# Nanobody design against Cytochrome C

Target, Cytochrome C from Vulcanimicrobiota bacterium: MLLSLSSLPALILGAPGATRAAASRADAGAVVRGRYLVLIGNCNDCHTPGWRDSDGTLPQSQWLTGNRIGFRGAWGTSYPANLRLEFQMLGEDQWAIAIRTRGGHPPMPWHDLRVLTPADRHAIYAFIKSLGGAGVPAPAALPPWREPATPYIETRPRNPSSAS

Starting nanobody, numbered sequentially: EVQLVESGGGTVQPGGSLRLSCEVSGTDILFYQLGWDRQAPGKQRELVATIRLGDIIEYADSVKGRFAISRDKDKNTVYLEMNNLKPEDTAVYYCDVGPTFLLFGPGLVSWGQGTQVTVSS

Computed backbone of the complex, before any changes:
Amino acid sequence: MLLSLSSLPALILGAPGATRAAASRADAGAVVRGRYLVLIGNCNDCHTPGWRDSDGTLPQSQWLTGNRIGFRGAWGTSYPANLRLEFQMLGEDQWAIAIRTRGGHPPMPWHDLRVLTPADRHAIYAFIKSLGGAGVPAPAALPPWREPATPYIETRPRNPSSAS
Amino acid sequence: EVQLVESGGGTVQPGGSLRLSCEVSGTDILFYQLGWDRQAPGKQRELVATIRLGDIIEYADSVKGRFAISRDKDKNTVYLEMNNLKPEDTAVYYCDVGPTFLLFGPGLVSWGQGTQVTVSS
């Protein structure tokens, strides 16, 4: 006579819900971090039309839709792409490979992108992906022998004429 | 190193068709703007067609509706289907690899020797 009841509450059940909630919070954290990195990385300066004229106050719905003003140098003319559209088509692994293996010229800071930690690279991708698609593609890049018919910023240093 | 080999040029009568090919080695064409340009004797080079990530395609007005650019990522090859050819399409055609936005700033840009297309009346 005597009970030897091991009390065992058998309540092992909510793993799926808890796992989904944790993944959702981690994704939200990455998106918040990515937004910060996009801001301090100056992605909007080139990829968001009117960003500098607004002193950085354009609503997020207008961010990163690319620019029709080109950057021209000895390499030809490049246009800041519509990240909103490209990130809808580009997987994270493809993006990570592209930024780690490419070189580039001013003003795009490829050297800074190459040193991003995997966490920060993921954060930037998650943020830009979260913006969804918007706008139209930026113009196609032009070779050096083709001067654009539209406005562009000349990136080559110019020698001044005579000093004043 | 990126290398390009163009092929498929030739002589055709007006109204004829040709298909140009450009095999790309040394890189994955997915990450680049790909295209075709041409140069007729005594004329400036002209950008003819481009294709980018997501099959975003642009054509020069002079060829729109007659030419079609495409790519085959498995063969790392870009194509130009040319239909209803006209004498003014006579030129050397060059394959281009240029940057896209994720590749903003010039990557290595290179092109091959070109392939001659002649449309004789």

Structures and binding effects alike are computed, not measured, and may be mistaken.

## Step 1: L102E and P106G

With L102E and P106G in CDR3, predicted affinity rises, and this design becomes the baseline. Binder Leu102 lay against target Phe87, Leu90 and Trp95, with a backbone hydrogen bond to Glu86. Glu102 instead rests on target Pro80 and Ala81, despite the like charge of nearby Glu86. Binder Pro106 only grazed target Trp75 and His105, and glycine makes no steady contact. Trading rigid proline for flexible glycine may let the loop settle differently, though neither change is tested alone.

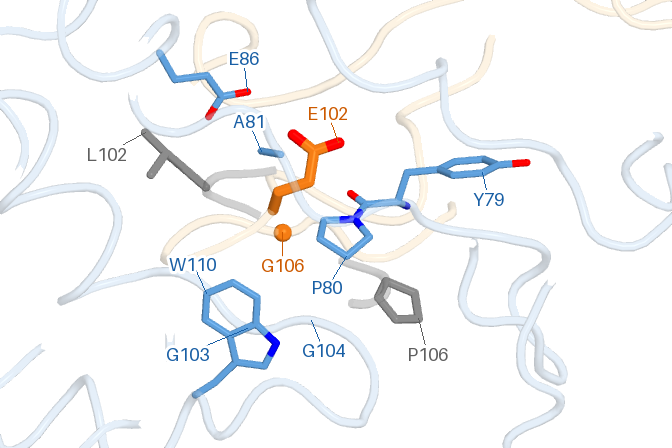
L102E and P106G near target Pro80, Ala81 and Glu86, with old side chains gray, new ones orange and target residues blue. The close-ups each come from a single predicted structure, whose polar contacts are dashed; the text goes by what most predictions agree on, which may be fewer bonds.

## Step 2: Q33M and F104M

Q33M in CDR1 and F104M in CDR3 are predicted to be severely damaging, leaving no reliable binding pose. Binder Gln33 packed against target Ala140 and Ala141 and hydrogen-bonded to the Ala141 backbone, which methionine's side chain is poorly equipped to do. Binder Phe104 only brushed target Ala98, Arg102 and Trp110, so the glutamine is the likelier loss.

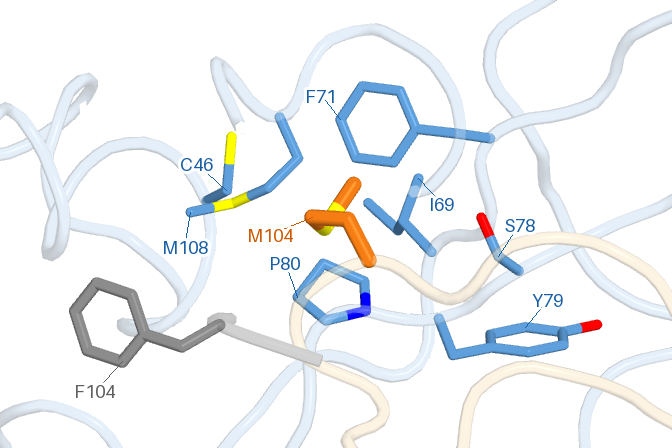
F104M overlaid on the earlier pose, near target Phe71, Tyr79, Pro80 and Met108.

## Step 3: R52I and E102Y

The variant with R52I in CDR2 and E102Y in CDR3 is expected to be a far weaker binder, and it cannot be placed with confidence. Binder Arg52 lay on target Ala140 and hydrogen-bonded to the backbone of Ala138 and Pro139. Isoleucine has neither the reach nor the donor groups for this. Tyrosine also brings a bulky ring where Glu102 met target Pro80 and Ala81, so either change could be responsible.

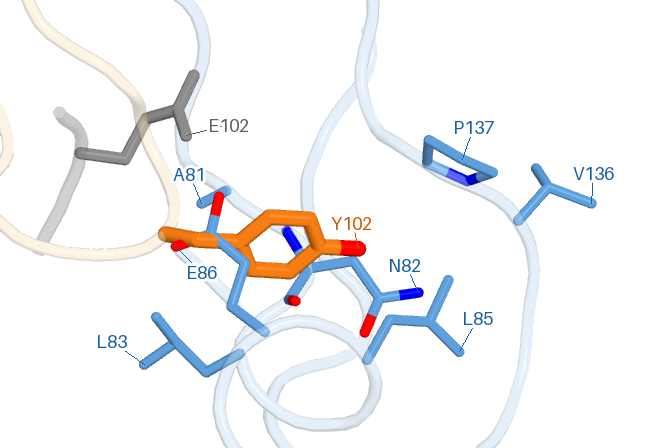
E102Y overlaid on the earlier pose, near target Ala81, Leu83 and Glu86.

## Step 4: D28Y and L30P

Predicted affinity falls sharply with D28Y and L30P in CDR1, and no dependable pose emerges. Binder Asp28 had no lasting target contact and Leu30 only skimmed target Gln94, so lost contacts explain little. Proline restricts the backbone and may distort the loop that presents Gln33.

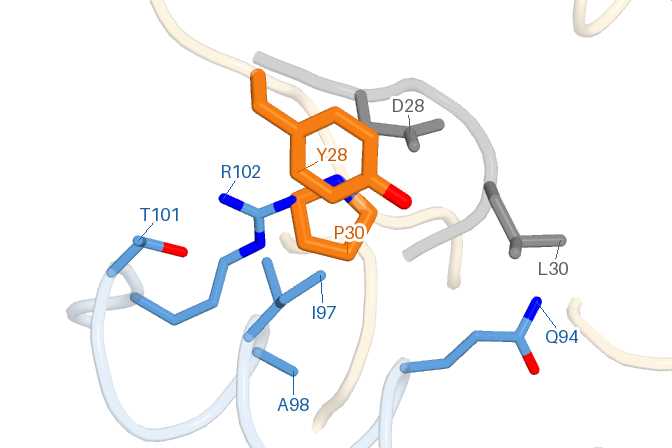
D28Y and L30P overlaid on the earlier pose, near target Gln94, Ile97 and Ala98.

## Step 5: Y32H, T100Q and G106A

Together, Y32H in CDR1 and T100Q and G106A in CDR3 are predicted to be deleterious. Histidine gives up binder Tyr32's packing on target Arg102, and neighboring Phe31 leaves target Ala98. Binder position 100 swaps a glancing touch on target His105 for one on Arg102. Ala106 gains a backbone hydrogen bond to target His105 and binder Phe104 reaches target Met108, but these gains apparently do not compensate.

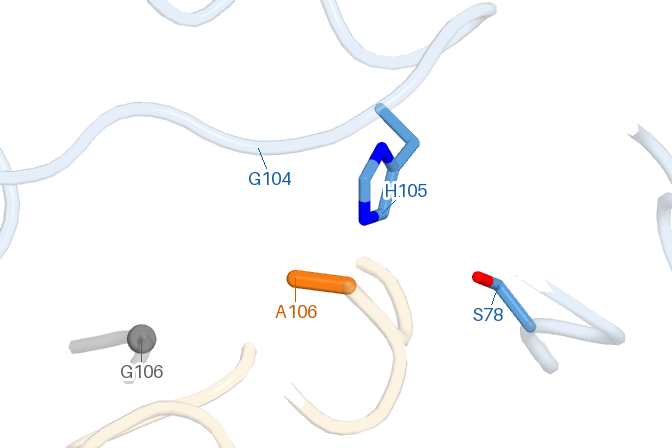
G106A near target Ser78, Gly104 and His105, with the old binder overlaid on the new pose.

## Step 6: Y32K and T100G

Y32K and T100G give what is expected to be a weaker binder, in a shifted pose. Binder Lys32 loses tyrosine's contact with target Arg102, Phe31 again leaves target Ala98, and Gly100 merely grazes Arg102. Binder Glu102 and Leu103 gain backbone hydrogen bonds to target Glu86, and Leu103 meets target Phe87. This step and the previous one both replace Tyr32 and Thr100, so they cannot tell us which matters. Threonine's branched side chain might help shape CDR3.

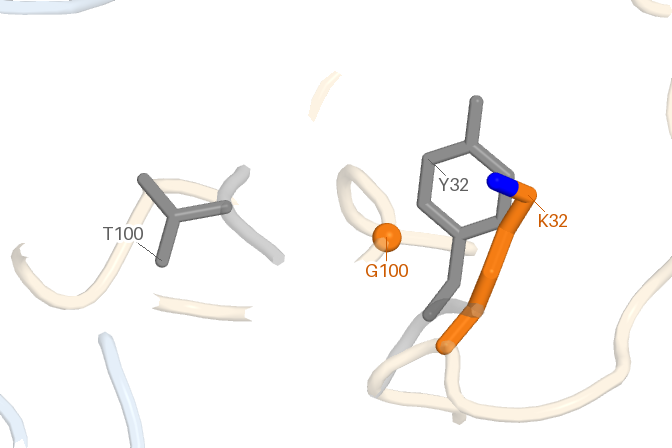
T100G and Y32K, with the old binder overlaid on the new pose and no target residue close enough to draw.

## Step 7: L30I and P99V

L30I in CDR1 and P99V in CDR3 are predicted to be neutral, so the baseline stays. Binder Ile30 brushes target Gln94 as leucine did, as befits a conservative swap. Val99 loses proline's packing on target Trp75 and Ala141 and its backbone hydrogen bond to His105. The contacts do not explain why that costs so little.

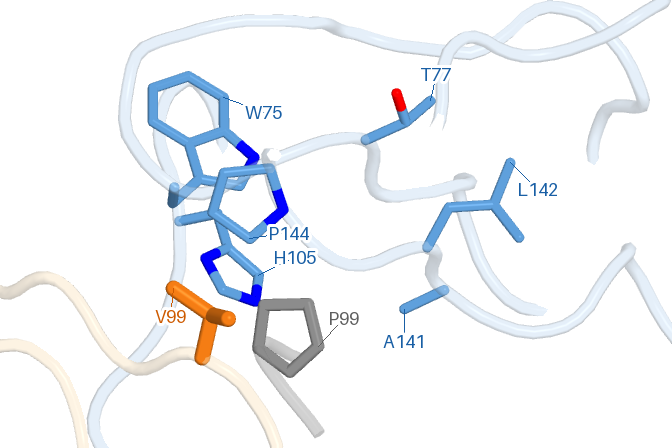
P99V near target Trp75, His105 and Ala141.

## Step 8: Q33M and F101R

Combining Q33M with F101R in CDR3 is predicted to be highly deleterious, with no trustworthy pose. Binder Phe101 rested on target Leu90, a hydrophobic partner ill suited to arginine's charge. Gln33's hydrogen bond to target Ala141 is also removed. Both Q33M variants fare badly, which points toward the glutamine without isolating its effect.

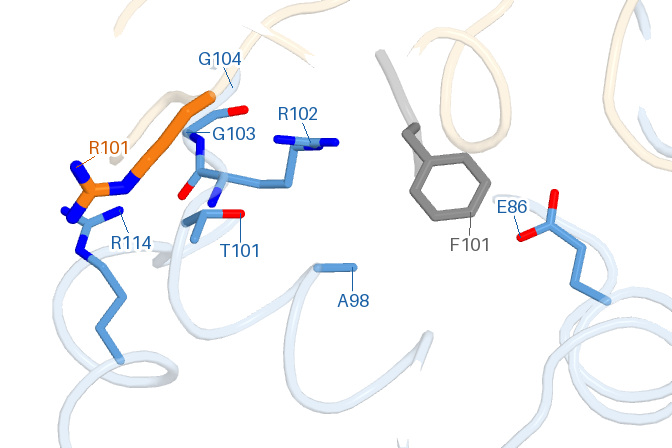
F101R overlaid on the earlier pose, near target Glu86, Arg102 and Arg114.

## Step 9: F104L, L108P and V109F

The CDR3 changes F104L, L108P and V109F are predicted to be tolerated but bring no clear gain, and are not kept. Binder Leu104 packs against target Trp110, which phenylalanine only grazed, and Pro108 lightly touches target His105. Where Val109 had no steady partner, the larger Phe109 covers target Ala141, Leu142 and Pro143. Elsewhere, binder Leu47 gains target Pro143 while binder Leu53 loses target Met89. Added packing does not guarantee a better prediction.

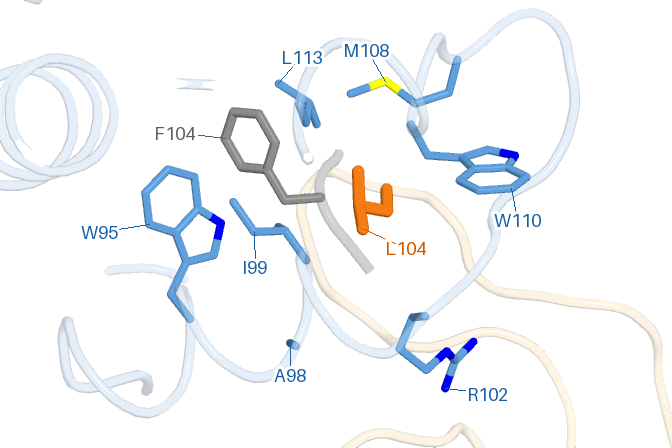
F104L near target Trp95, Ala98, Arg102 and Trp110.

## Step 10: I56Y and G107Q

Predicted affinity holds roughly level with I56Y in CDR2 and G107Q in CDR3, so neither is adopted. The pose shifts, yet binder Tyr56 lies on target Pro137 as isoleucine did, suggesting that this spot accepts different sizes. Binder Gln107 loses only glycine's faint contact with target His105.

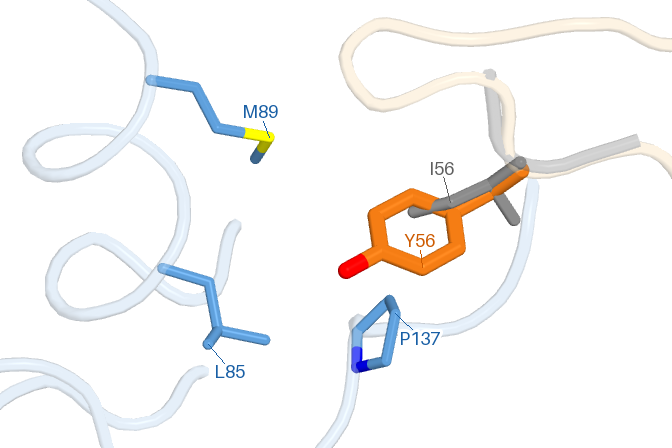
I56Y near target Leu85, Met89 and Pro137.

## Step 11: L30G and G54P

L30G in CDR1 with G54P in CDR2 is predicted to be very damaging, and no convincing pose is found. Binder Leu30 and Gly54 made only marginal contact, with target Gln94 and Met89 respectively. The cause may lie in loop shape: glycine loosens CDR1, while proline forbids backbone angles that Gly54 could adopt.

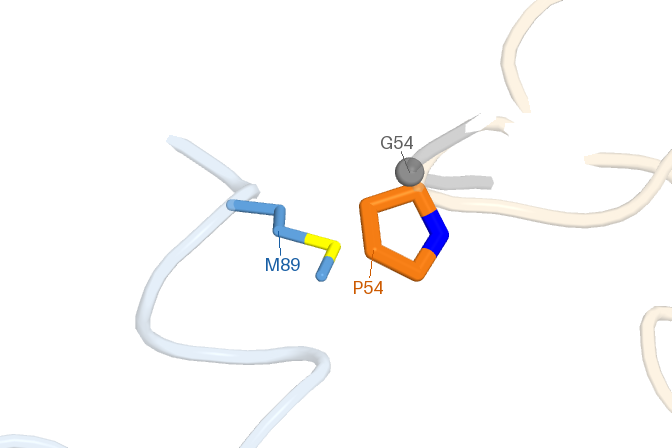
G54P overlaid on the earlier pose, near target Met89.

## Step 12: I56V, F104L and V109F

I56V, F104L and V109F are predicted to be advantageous, and all enter the baseline. In a shifted pose, binder Val56 still packs on target Pro137, while Leu104 has no steady contact. Phe109 again spreads over target Ala141, Leu142 and Pro143, a nonpolar stretch suited to an aromatic ring. That is the clearest gain in contact, but it also appeared in the neutral step 9. The difference could come from adding I56V, retaining Leu108, or both.

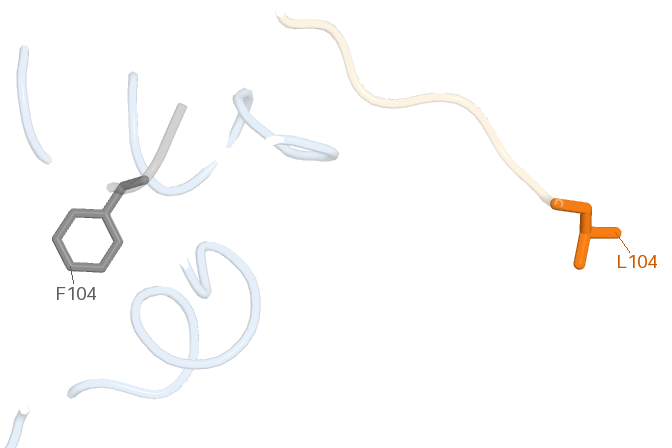
F104L, with the old binder overlaid on the new pose and no target residue close enough to draw.

## Step 13: G54I and L103I

Predicted affinity falls with G54I in CDR2 and L103I in CDR3. Binder Ile54 packs against target Glu86 and Met89, whereas glycine only brushed Met89. Binder position 103 has no steady contact before or after. The contacts do not account for the decline, although isoleucine branches close to the backbone and could strain either loop.

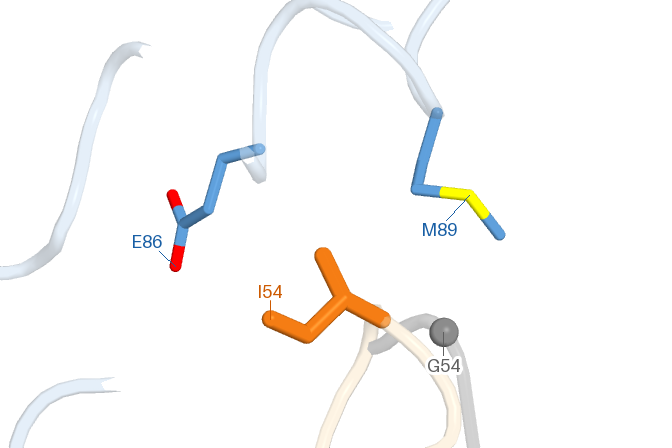
G54I near target Glu86 and Met89.

## Step 14: G54I and L108P

Pairing G54I with L108P is also expected to make a weaker binder. Binder Ile54 now reaches target Leu85, Glu86, Met89 and Pro137. Pro108 keeps leucine's contact with target Trp75 and adds Pro144. Both positions gain contacts, so the cost may be conformational, consistent with a preference for glycine at 54.

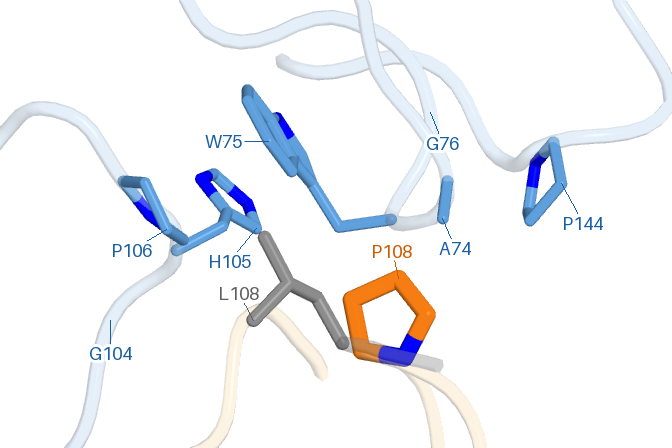
L108P near target Trp75, His105 and Pro144.

## Step 15: Y32N and L53W

Y32N in CDR1 and L53W in CDR2 are predicted to be beneficial and form the new baseline. The pose shifts: binder Trp53 lies on target Met89, replacing leucine's contacts with Glu86 and Leu90, and binder Phe101 now packs on Glu86, Met89 and Leu90. Aromatic rings suit the methionine and leucine here, which may explain the gain.

Binder Asn32 gives up tyrosine's packing on target Arg102 and its hydrogen bond to the Thr101 backbone. Binder Phe31 leaves target Ile97 and Ala98, and Arg52 loses its bond to target Pro139. Tyr32 therefore seems dispensable in this setting, so its removal need not explain steps 5 and 6.

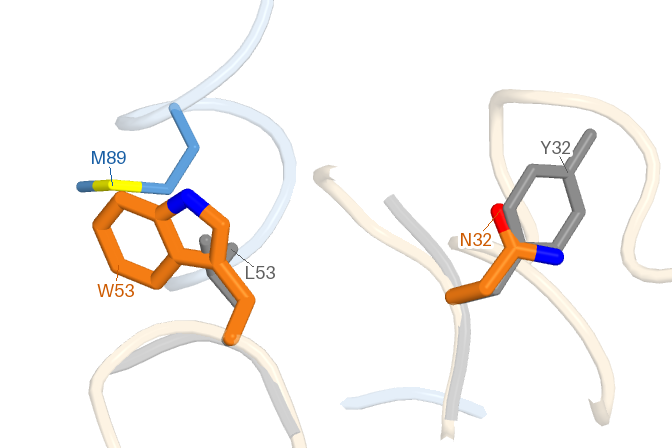
L53W and Y32N near target Met89, with the old binder overlaid on the new pose.

## Step 16: G54I and L103I

On this baseline, G54I and L103I are predicted to be strongly deleterious and are dropped. Binder Ile54 again adds packing on target Glu86 and Met89. Binder Leu103, however, now nestles among target Leu83, Glu86, Phe87, Leu90 and Trp95, and isoleucine loses both Leu90 and the backbone hydrogen bond to Glu86.

Binder Trp53 gains target Glu86 and Leu90, and Phe31 moves from Leu90 to Gln94. Meanwhile, binder Phe101 loses target Met89 and Glu102 loses its bond to target Ala81. The pair probably costs more than in step 13 because Leu103 now has a close fit to disturb.

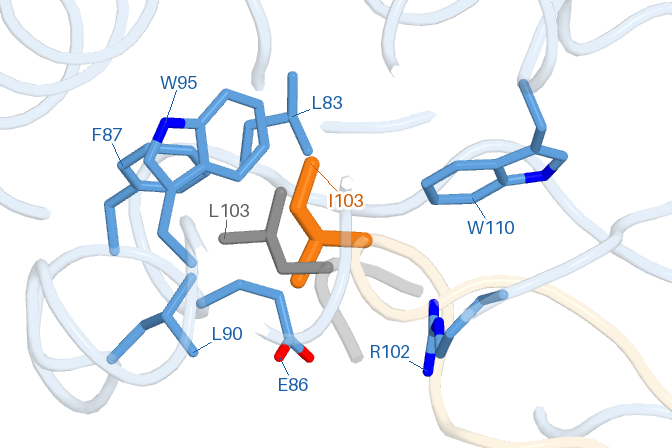
L103I near target Leu83, Glu86, Phe87, Leu90 and Trp95.

## The final design

The best design comes from step 15 and carries Y32N, L53W, I56V, L102E, F104L, P106G and V109F. It is expected to be a far stronger binder than the start, with moderate confidence in the modelled interface.

Final sequence: EVQLVESGGGTVQPGGSLRLSCEVSGTDILFNQLGWDRQAPGKQRELVATIRWGDVIEYADSVKGRFAISRDKDKNTVYLEMNNLKPEDTAVYYCDVGPTFELLGGGLFSWGQGTQVTVSS

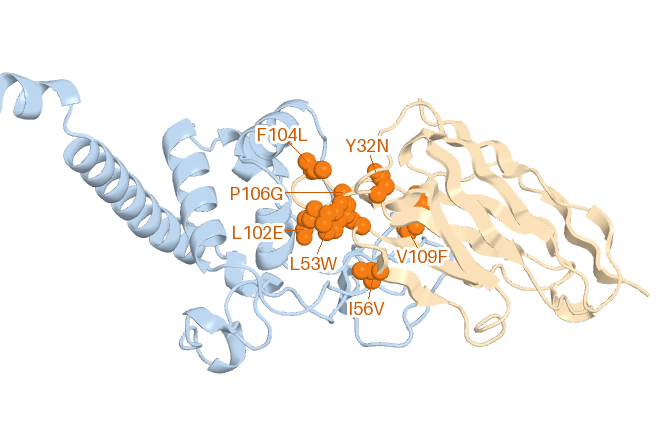
The final complex, with the target pale blue, the binder pale orange and side chains that differ from the start as orange spheres.

## What this target wants from a binder

The predictions favor hydrophobic side chains on the largely helical patch around target Phe87, Met89, Leu90 and Trp95. Binder Leu103 sits at its center, flanked by aromatic Phe31, Trp53 and Phe101 and by Leu104. Binder Glu102 hydrogen-bonds to the backbone of target Ala81, while binder Gly107 and Leu108 use their own backbones to hold target His105.

Along the target's proline-rich loop, the predictions favor polar side chains that reach its backbone, with binder Arg52 bonding to Ala138 and Gln33 to Ala141. Binder Phe109 and framework Leu47 and Trp111 cover the nonpolar surface around target Pro143, and framework Asp37, Arg45 and Leu47 meet target Trp145. Binder position 56 accepts varied sizes.

The predictions argue against stripping hydrogen-bonding groups from binder positions 33 and 52, placing arginine at 101 or isoleucine at 103, putting proline or glycine at 30, and replacing Gly54 or Thr100. Every change was made alongside others, so these preferences remain inferences.